# Refining a minibinder against a bacterial BPL/LPL domain protein

The target was a bacterial protein containing a BPL/LPL catalytic domain, the fold found in biotin and lipoate protein ligases.

Target sequence: MTPSESQPRPALPGVSQEPRGARDPGPEPFEIWNVWESGAGNAAANMAWDEALLLHAGETSRPVLRFYGWTEPAASFGYFQRFADVARQTPLRPIVRRPTGGGLVPHDADWTYAVVLPAGHPWYALRAEASYLRLHRWLQAAFARLGIETRLAAEPRQVQPGCCFEGYERNDLLWQGRKLAGAAQRRTRAGLLIQGSVQPPPAFGITRTQWHQAMLEAAREVWSVKWESWTPPLSMEGTMRSLLETKYGRPEYHQRR

Starting minibinder, 63 residues: MRLRLEESGDSFFLSITEGDDVFSAPKSAKRLKQLIKPVADEEEREAFLDLLDRKVRALEEAA

A model of the two together, with the target as the first chain:
């Protein structure tokens, strides 16, 4: 299953067995989103790309979904966390500061993604909690297509001493009572960046590729999204390289605060 | 830098504003107390913890 790069359509073959006449109301309006399968990147580059997407959000009218992985057993931490504190919490290396908030996230076995919404998009106008819920309802729909039943956490749960269960927050996505997904957000005048992580359990039984496809199909069904495969333009790549040089490639940036 | 809490049922959505940018993530009350240490000086931290305690008590009394 592959998103169409050109002409999306409703569930048709013959939506249009009939002629394209003036009386035909046509298919429902749709919205075009870009999807970028960027592959595995090093930790600094991954953060630089996500910030570059956000900085350029005002130059496009289309949301971008980026799927990516990591070439190293990295962890990321939130913009406001202290490096010394997070370095003690994980053996994973390198550890990198994210352009979003939130807490420490391991990337040694996760499925990482980002969503960037331009400031003119209706999702941008949502309050932060409503945005988080919309995101996780989308993931929930995607997993349901794969036969995986999930729950939105009704209440937070703390990390329990001596237990291997990870804590979670309200509206995190759960599978069999354990955290499956969480995300953090940054809203600027240009747009909204969401950085998310799915933590698949060992016995999950589905692949990352199946999950990517299910995400696209769920958005097609729920929101009438038409997907176009996309890669960043040269100007955005220039921004990413500048961010690497001035921020994410510098140990002192991650260690500030 | 400014700290704000948005209620989310029985928990909170922490927002931190720096310049014009707003960073947001869900956090429970106990987790918020741990996270505030790296982002605030002592006075700001104490004021935030007092505010958090009042909001938690209000949620518990409503329950």
């Amino acid at each position: 299953m592959t998103p169409s790069e050109s002409q999306p359509r409703p569930a048709l073959p013959g939506v249009s067995q009939e002629p394209r006449g003036a009386r035909d109301p046509g298919p429902e309006p749709f919205e075009i989103w870009n999807v970028w399968e960027s592959g595995a990147g090093n930790a600094a580059a991954n953060m630089a790309w996500d910030e570059a997407l956000l900085l350029h959000a005002g130059e496009t009218s289309r949301p971008v979904l980026r799927f990516y992985g990591w070439t190293e057993p990295a962890a990321s931490f939130g913009y406001f966390q202290r490096f010394a504190d997070v370095a003690r919490q994980t053996p994973l290396r390198p550890i990198v500061r994210r352009p979003t908030g939130g807490g420490l996230v391991p990337h040694d076995a996760d499925w990482t993604y980002a969503v960037v919404l331009p400031a003119g998009h209706p999702w941008y106008a949502l309050r932060a909690e409503a945005s988080y819920l919309r995101l996780h309802r989308w993931l929930q729909a995607a997993f349901a297509r794969l036969g995986i039943e999930t729950r939105l956490a009704a209440e937070p749960r703390q990390v329990q001493p001596g237990c291997c269960f990870e804590g979670y927050e309200r509206n995190d996505l759960l599978w069999q009572g354990r955290k499956l997904a969480g995300a953090a957000q940054r809203r600027t005048r240009a747009g909204l960046l969401i950085q998310g992580s799915v933590q698949p359990p060992p016995a999950f039984g589905i692949t990352r590729t199946q999950w990517h496809q299910a995400m696209l199909e769920a958005a097609r069904e729920v929101w009438s999204v038409k997907w176009e495969s996309w890669t960043p333009p040269l100007s955005m790549e220039g921004t990413m390289r500048s961010l690497l040089e001035t921020k994410y490639g510098r140990p002192e940036y991650h260690q500030r605060r | 830098m400014r700290l704000r809490l948005e209620e989310s049922g029985d928990s909170f959505f922490l927002s931190i504003t720096e310049g014009d940018d707003v960073f947001s993530a869900p956090k429970s009350a106990k987790r918020l107390k741990q996270l505030i240490k790296p982002v605030a000086d002592e006075e700001e931290r104490e004021a935030f913890l007092d505010l958090l305690d009042r909001k938690v008590r209000a949620l518990e009394e409503a329950a």

The site centered on a target strand running from A183 to T188, which paired with the binder's third strand. Around it lay a target helix bearing A128, E129 and Y132, and target loops carrying Y79, F80, G102 and E169. All structures and binding outcomes here were computational estimates, and none was measured.

Each design was made from, and compared with, the parent: the best design up to that point. Changed residues always belonged to the binder.

## Design 1: S24Y and K27R

Together, S24Y and K27R were predicted to impair binding. In the third strand, S24 had formed a backbone hydrogen bond with target Q185, while K27 had grazed target G103 and E169. The new binder could not be placed reliably. A bulky tyrosine may have disturbed strand pairing, but neither change was tested alone.

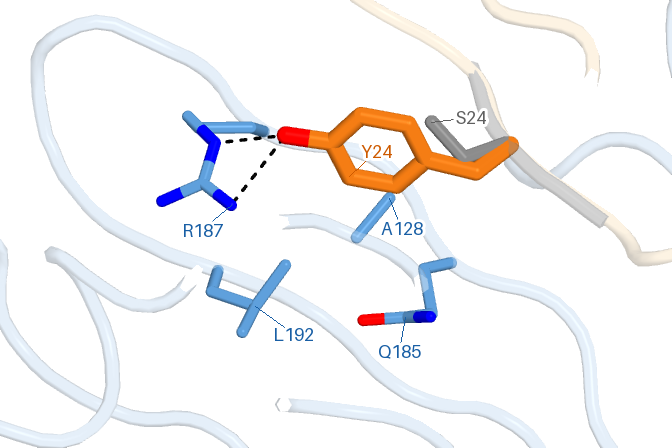
S24Y is shown with the old side chain in gray, the new one in orange, and target A128, Q185, R187 and L192 in blue. In every panel, a dashed line is a polar contact in that particular model; the discussion ignores those that don't recur across predictions.

## Design 2: E18D

E18D was expected to hurt. From the second strand, E18 had hydrogen-bonded to target Y79 and rested against target Y79 and F80. With aspartate, no dependable complex emerged. Aspartate keeps the charge but is one methylene shorter, which suggested that reach mattered here.

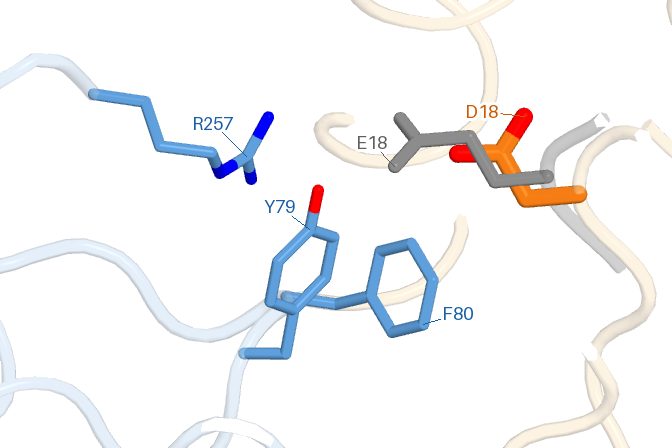
E18D is shown with target Y79, F80 and R257.

## Design 3: E6N and I16L

With E6N and I16L, the design was less likely to bind, by the model. E6, in the first strand, had only brushed target R127, A128 and E129, whereas I16, in the second, had lain against target F80. The resulting arrangement was uncertain. Losing either a negative charge near arginine or a strand-favoring, β-branched side chain could have been responsible.

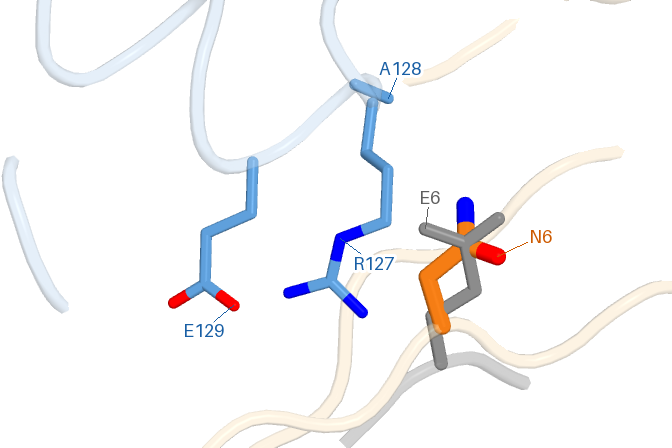
E6N appears beside target R127, A128 and E129.

## Design 4: E18R

E18R was predicted to impair binding. It replaced the glutamate that met target Y79 and F80 with a longer, positive side chain, and the binder's position became unclear. Since aspartate had also hurt, this position seemed to favor a hydrogen-bond acceptor at glutamate's length.

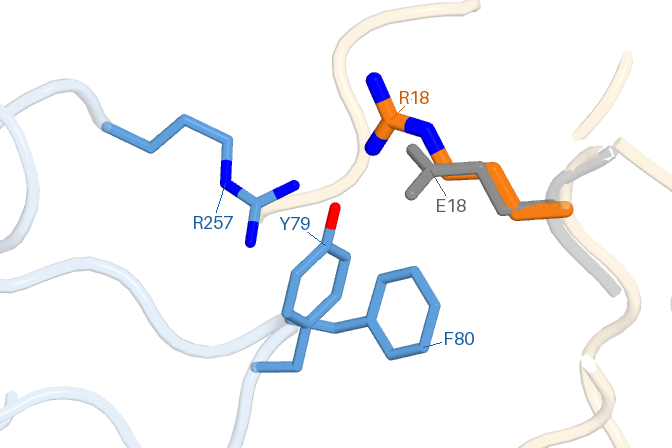
E18R is drawn with target Y79, F80 and R257.

## Design 5: P26H and S28N

The pair P26H and S28N was expected to hurt. Third-strand P26 had nestled against target Y132 and E169. In the following loop, S28 had touched target P156 and made a backbone hydrogen bond to target E169. No trustworthy placement remained, perhaps because the larger side chains crowded this end of the strand.

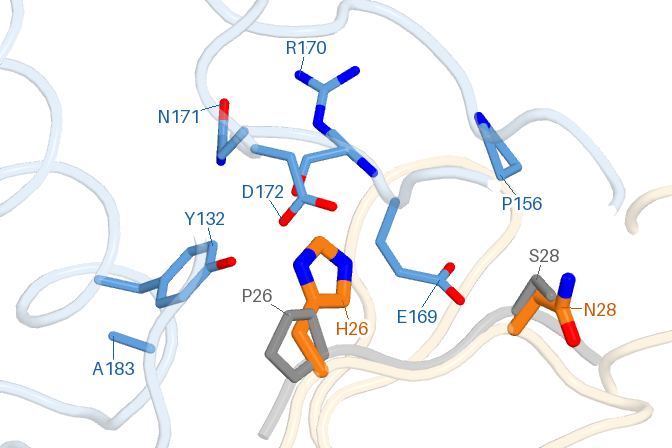
P26H and S28N are shown among target residues including Y132, P156 and E169.

## Design 6: K27Y

K27Y was predicted to improve binding. Lysine had scarcely reached target G103 and E169, but tyrosine lay against target G102 and hydrogen-bonded to its backbone. Glycine leaves its backbone accessible, which probably suited a flat ring tipped with a hydroxyl. This design replaced the starting binder as the parent.

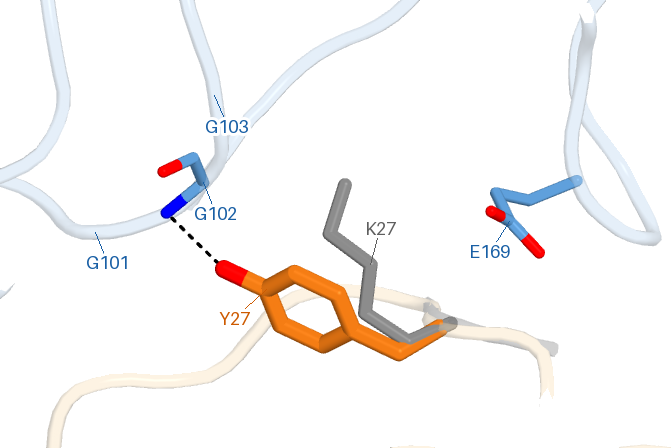
K27Y appears with target G101, G102, G103 and E169.

## Design 7: M1R, I16L, S24T and P26G

Combining M1R, I16L, S24T and P26G made the design far less likely to bind, by the model. M1 and I16 had both contacted target F80, S24 had paired with target Q185, and P26 had met target Y132 and E169. The new complex was too uncertain to interpret. Lost nonpolar contact and glycine's flexibility were plausible causes, though no single change could be blamed.

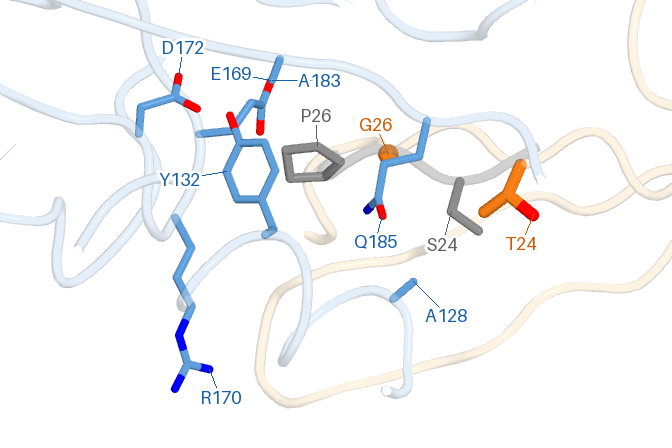
S24T and P26G are drawn with target residues including Y132, E169 and Q185.

## Design 8: D20S and Y27F

D20S with Y27F was expected to hurt. At loop position 20, a salt bridge to target R189 became a hydrogen bond from neutral serine. F27 still rested on target G102, but lacked the hydroxyl that had bonded to its backbone. Either polar loss might have explained the result.

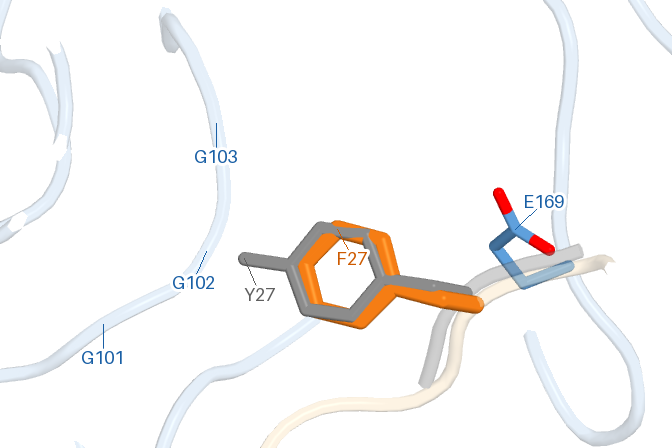
Y27F is shown beside target G101, G102, G103 and E169.

## Design 9: F13M, I16V, F23Y and K30H

The changes F13M, I16V, F23Y and K30H were predicted to impair binding. In the second strand, M13 retained contact with target A128, E129 and Y132, and V16 with target F80. Third-strand Y23 kept phenylalanine's target neighbors Y79, F80, T100 and R186, adding contact with target P99 and a hydrogen bond to target R186. In the first helix, H30 met target Q158 more fully than lysine had. These contacts did not explain the decline.

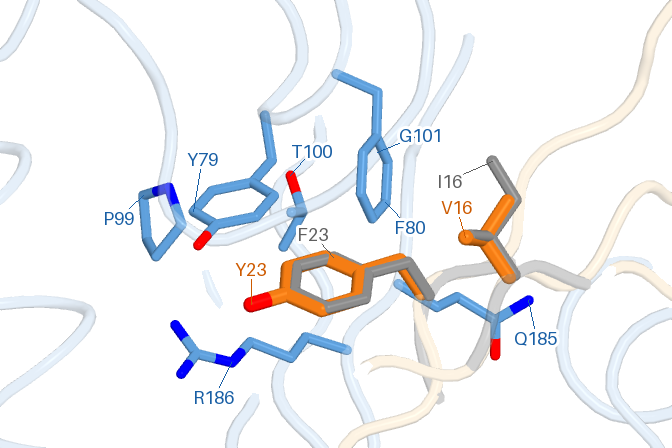
F23Y and I16V appear among target residues including Y79, F80, P99 and R186.

## Design 10: D21S and A25N

D21S and A25N, both in the third strand, were expected to help. D21 had formed a salt bridge with target R186 and touched target T188; serine instead lay against that arginine and hydrogen-bonded to it. Where A25 had only skimmed target G102 and A184, asparagine bonded to the glycine's backbone and packed against the alanine.

Elsewhere, binder Y27 lost its hydrogen bond to target G102, and binder D10 no longer sat near the like charge of target E155. The amide's reach may have contributed, but the two changes were not separated. Both passed into the new parent.

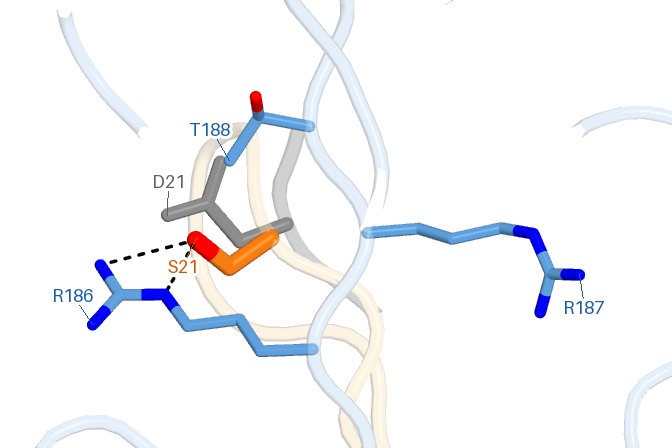
D21S is drawn with target R186, R187 and T188.

## Design 11: E18P and S21D

E18P and S21D were predicted to impair binding greatly. P18 touched target F80 but gave up glutamate's hydrogen bond to target Y79. D21 recovered its salt bridge with target R186 and its contact with target T188. Binder S24 gained a hydrogen bond to target Q185, while binder M1 lost contact with target F80. Proline, lacking a backbone NH, may have disrupted the second strand, although the return to aspartate could also have contributed.

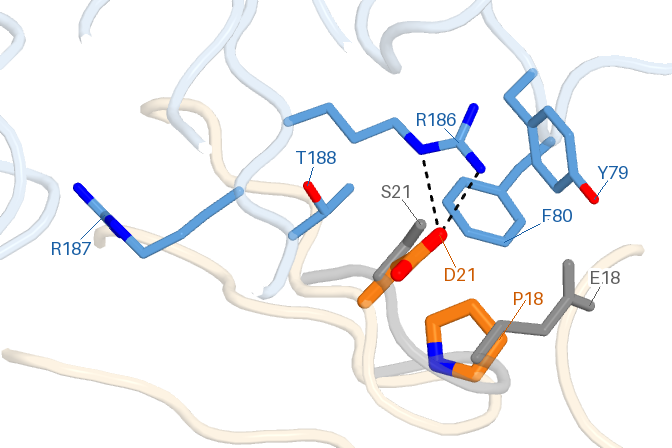
S21D and E18P are shown with target Y79, F80, R186, R187 and T188.

## Design 12: S21W

By the model, S21W left the design much less likely to bind. Tryptophan spread across target Y79, R186 and T188, but serine's hydrogen bond to target R186 disappeared. Binder Y27 regained its bond to target G102 without rescuing the outcome. A small polar residue apparently suited position 21 better than a large aromatic one.

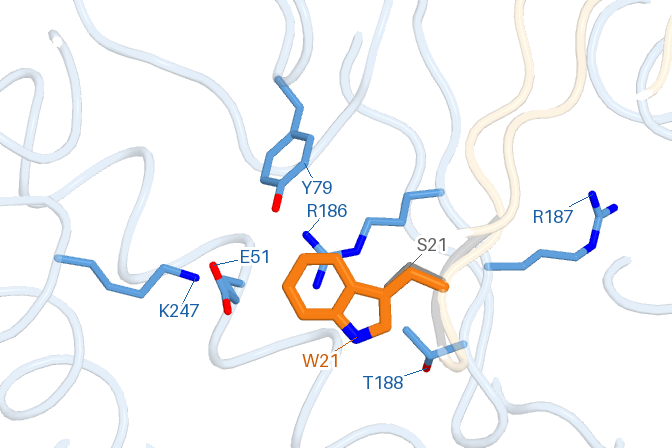
S21W appears among target residues including Y79, R186 and T188.

## Design 13: F13K and S24P

F13K together with S24P was expected to hurt severely. F13 had covered target A128, E129 and Y132, and the backbone of S24 had bonded to that of target Q185. The model found no convincing arrangement afterward. Proline may have broken the strand pairing, and lysine may have been a poor substitute for a nonpolar ring.

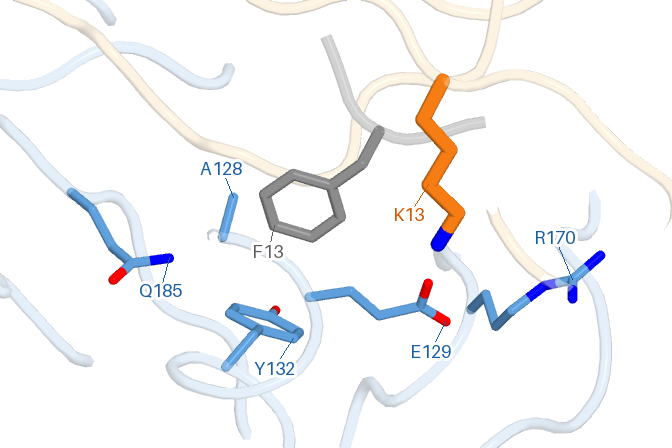
F13K is drawn with target residues including A128, E129 and Y132.

## Design 14: D10S, F13M, K30A and P38A

With D10S, F13M, K30A and P38A, the design was more likely to bind, by the model. Loop residue D10 had lacked a steady partner, and serine lightly touched target E155. M13 preserved phenylalanine's contacts with the target helix. In the binder's first helix, K30A removed contact with target Q158, while P38A exchanged packing against target R82 for a backbone hydrogen bond to it. Binder S8 lost its backbone bond to target R170.

Removing an acid near a glutamate, or a proline from a helix, might have helped. F13M had also appeared in design 9, so its own effect remained unclear. All four changes entered the parent.

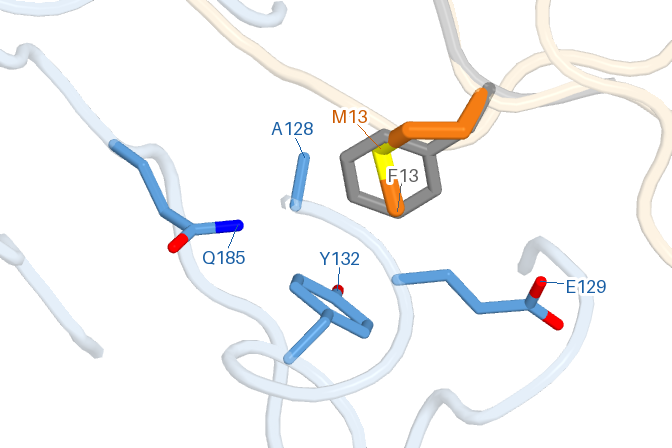
F13M is shown beside target A128, E129, Y132 and Q185.

## Design 15: V22T and L35V

V22T and L35V were predicted to improve binding. Threonine, β-branched like valine, kept the third strand's backbone pairing with target R187. Position 35, in the first helix, had no lasting target contact before or after.

Elsewhere, binder D20 gained contact with target T188 and a hydrogen bond to the backbone of target R189. Binder A38 added a backbone bond to target R257, while binder R31 ceased packing against target E169. The changed residues' own contacts did not explain the gain, which may have reflected a shift in how the binder sat. Both changes were kept.

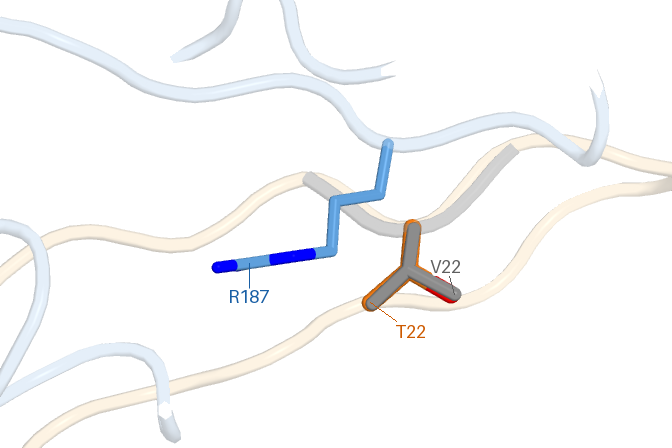
V22T appears with target R187.

## The resulting binder

Design 15 was the best overall and, by the model, far more likely to bind than the starting minibinder. It carried D10S, F13M, D21S, V22T, A25N, K27Y, K30A, L35V and P38A.

Final sequence: MRLRLEESGSSFMLSITEGDSTFSNPYSAARLKQVIKAVADEEEREAFLDLLDRKVRALEEAA

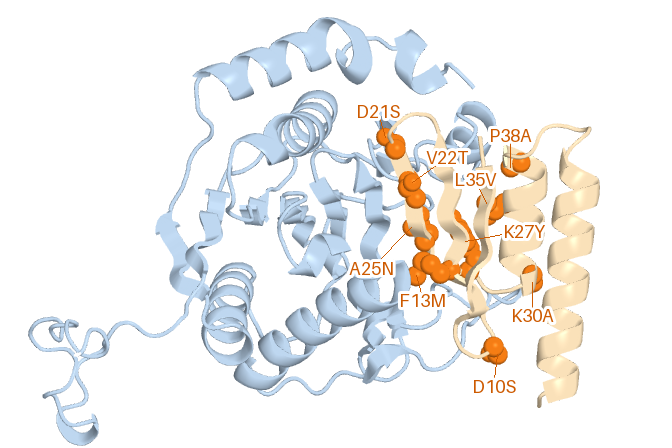
The whole final complex is shown with the target in pale blue, the binder in pale orange, and side chains differing from the start as orange spheres.

## What the predictions favored

The predictions favored intact backbone pairing from binder positions 22 and 24 to target R187 and Q185. Nonpolar side chains flanked it: binder M1, I16, F23 and V39 gathered around target F80, while P26 and either methionine or phenylalanine at 13 met the target helix.

The preferred polar residues were glutamate at 18 for target Y79, aspartate at 20 for target R189, serine at 21 for target R186, and asparagine at 25 with tyrosine at 27 for target G102. Evidence was clearest at 18, 21 and 27, where changes were tested singly.

The predictions argued against aspartate or arginine at 18 and tryptophan at 21. Designs that put proline at 18 or lysine at 13, or replaced I16, S24 or P26, also fared worse, though always with accompanying changes. Overall, the model appeared to favor well-placed hydrogen bonds along undisturbed strands over simply enlarging the contact surface.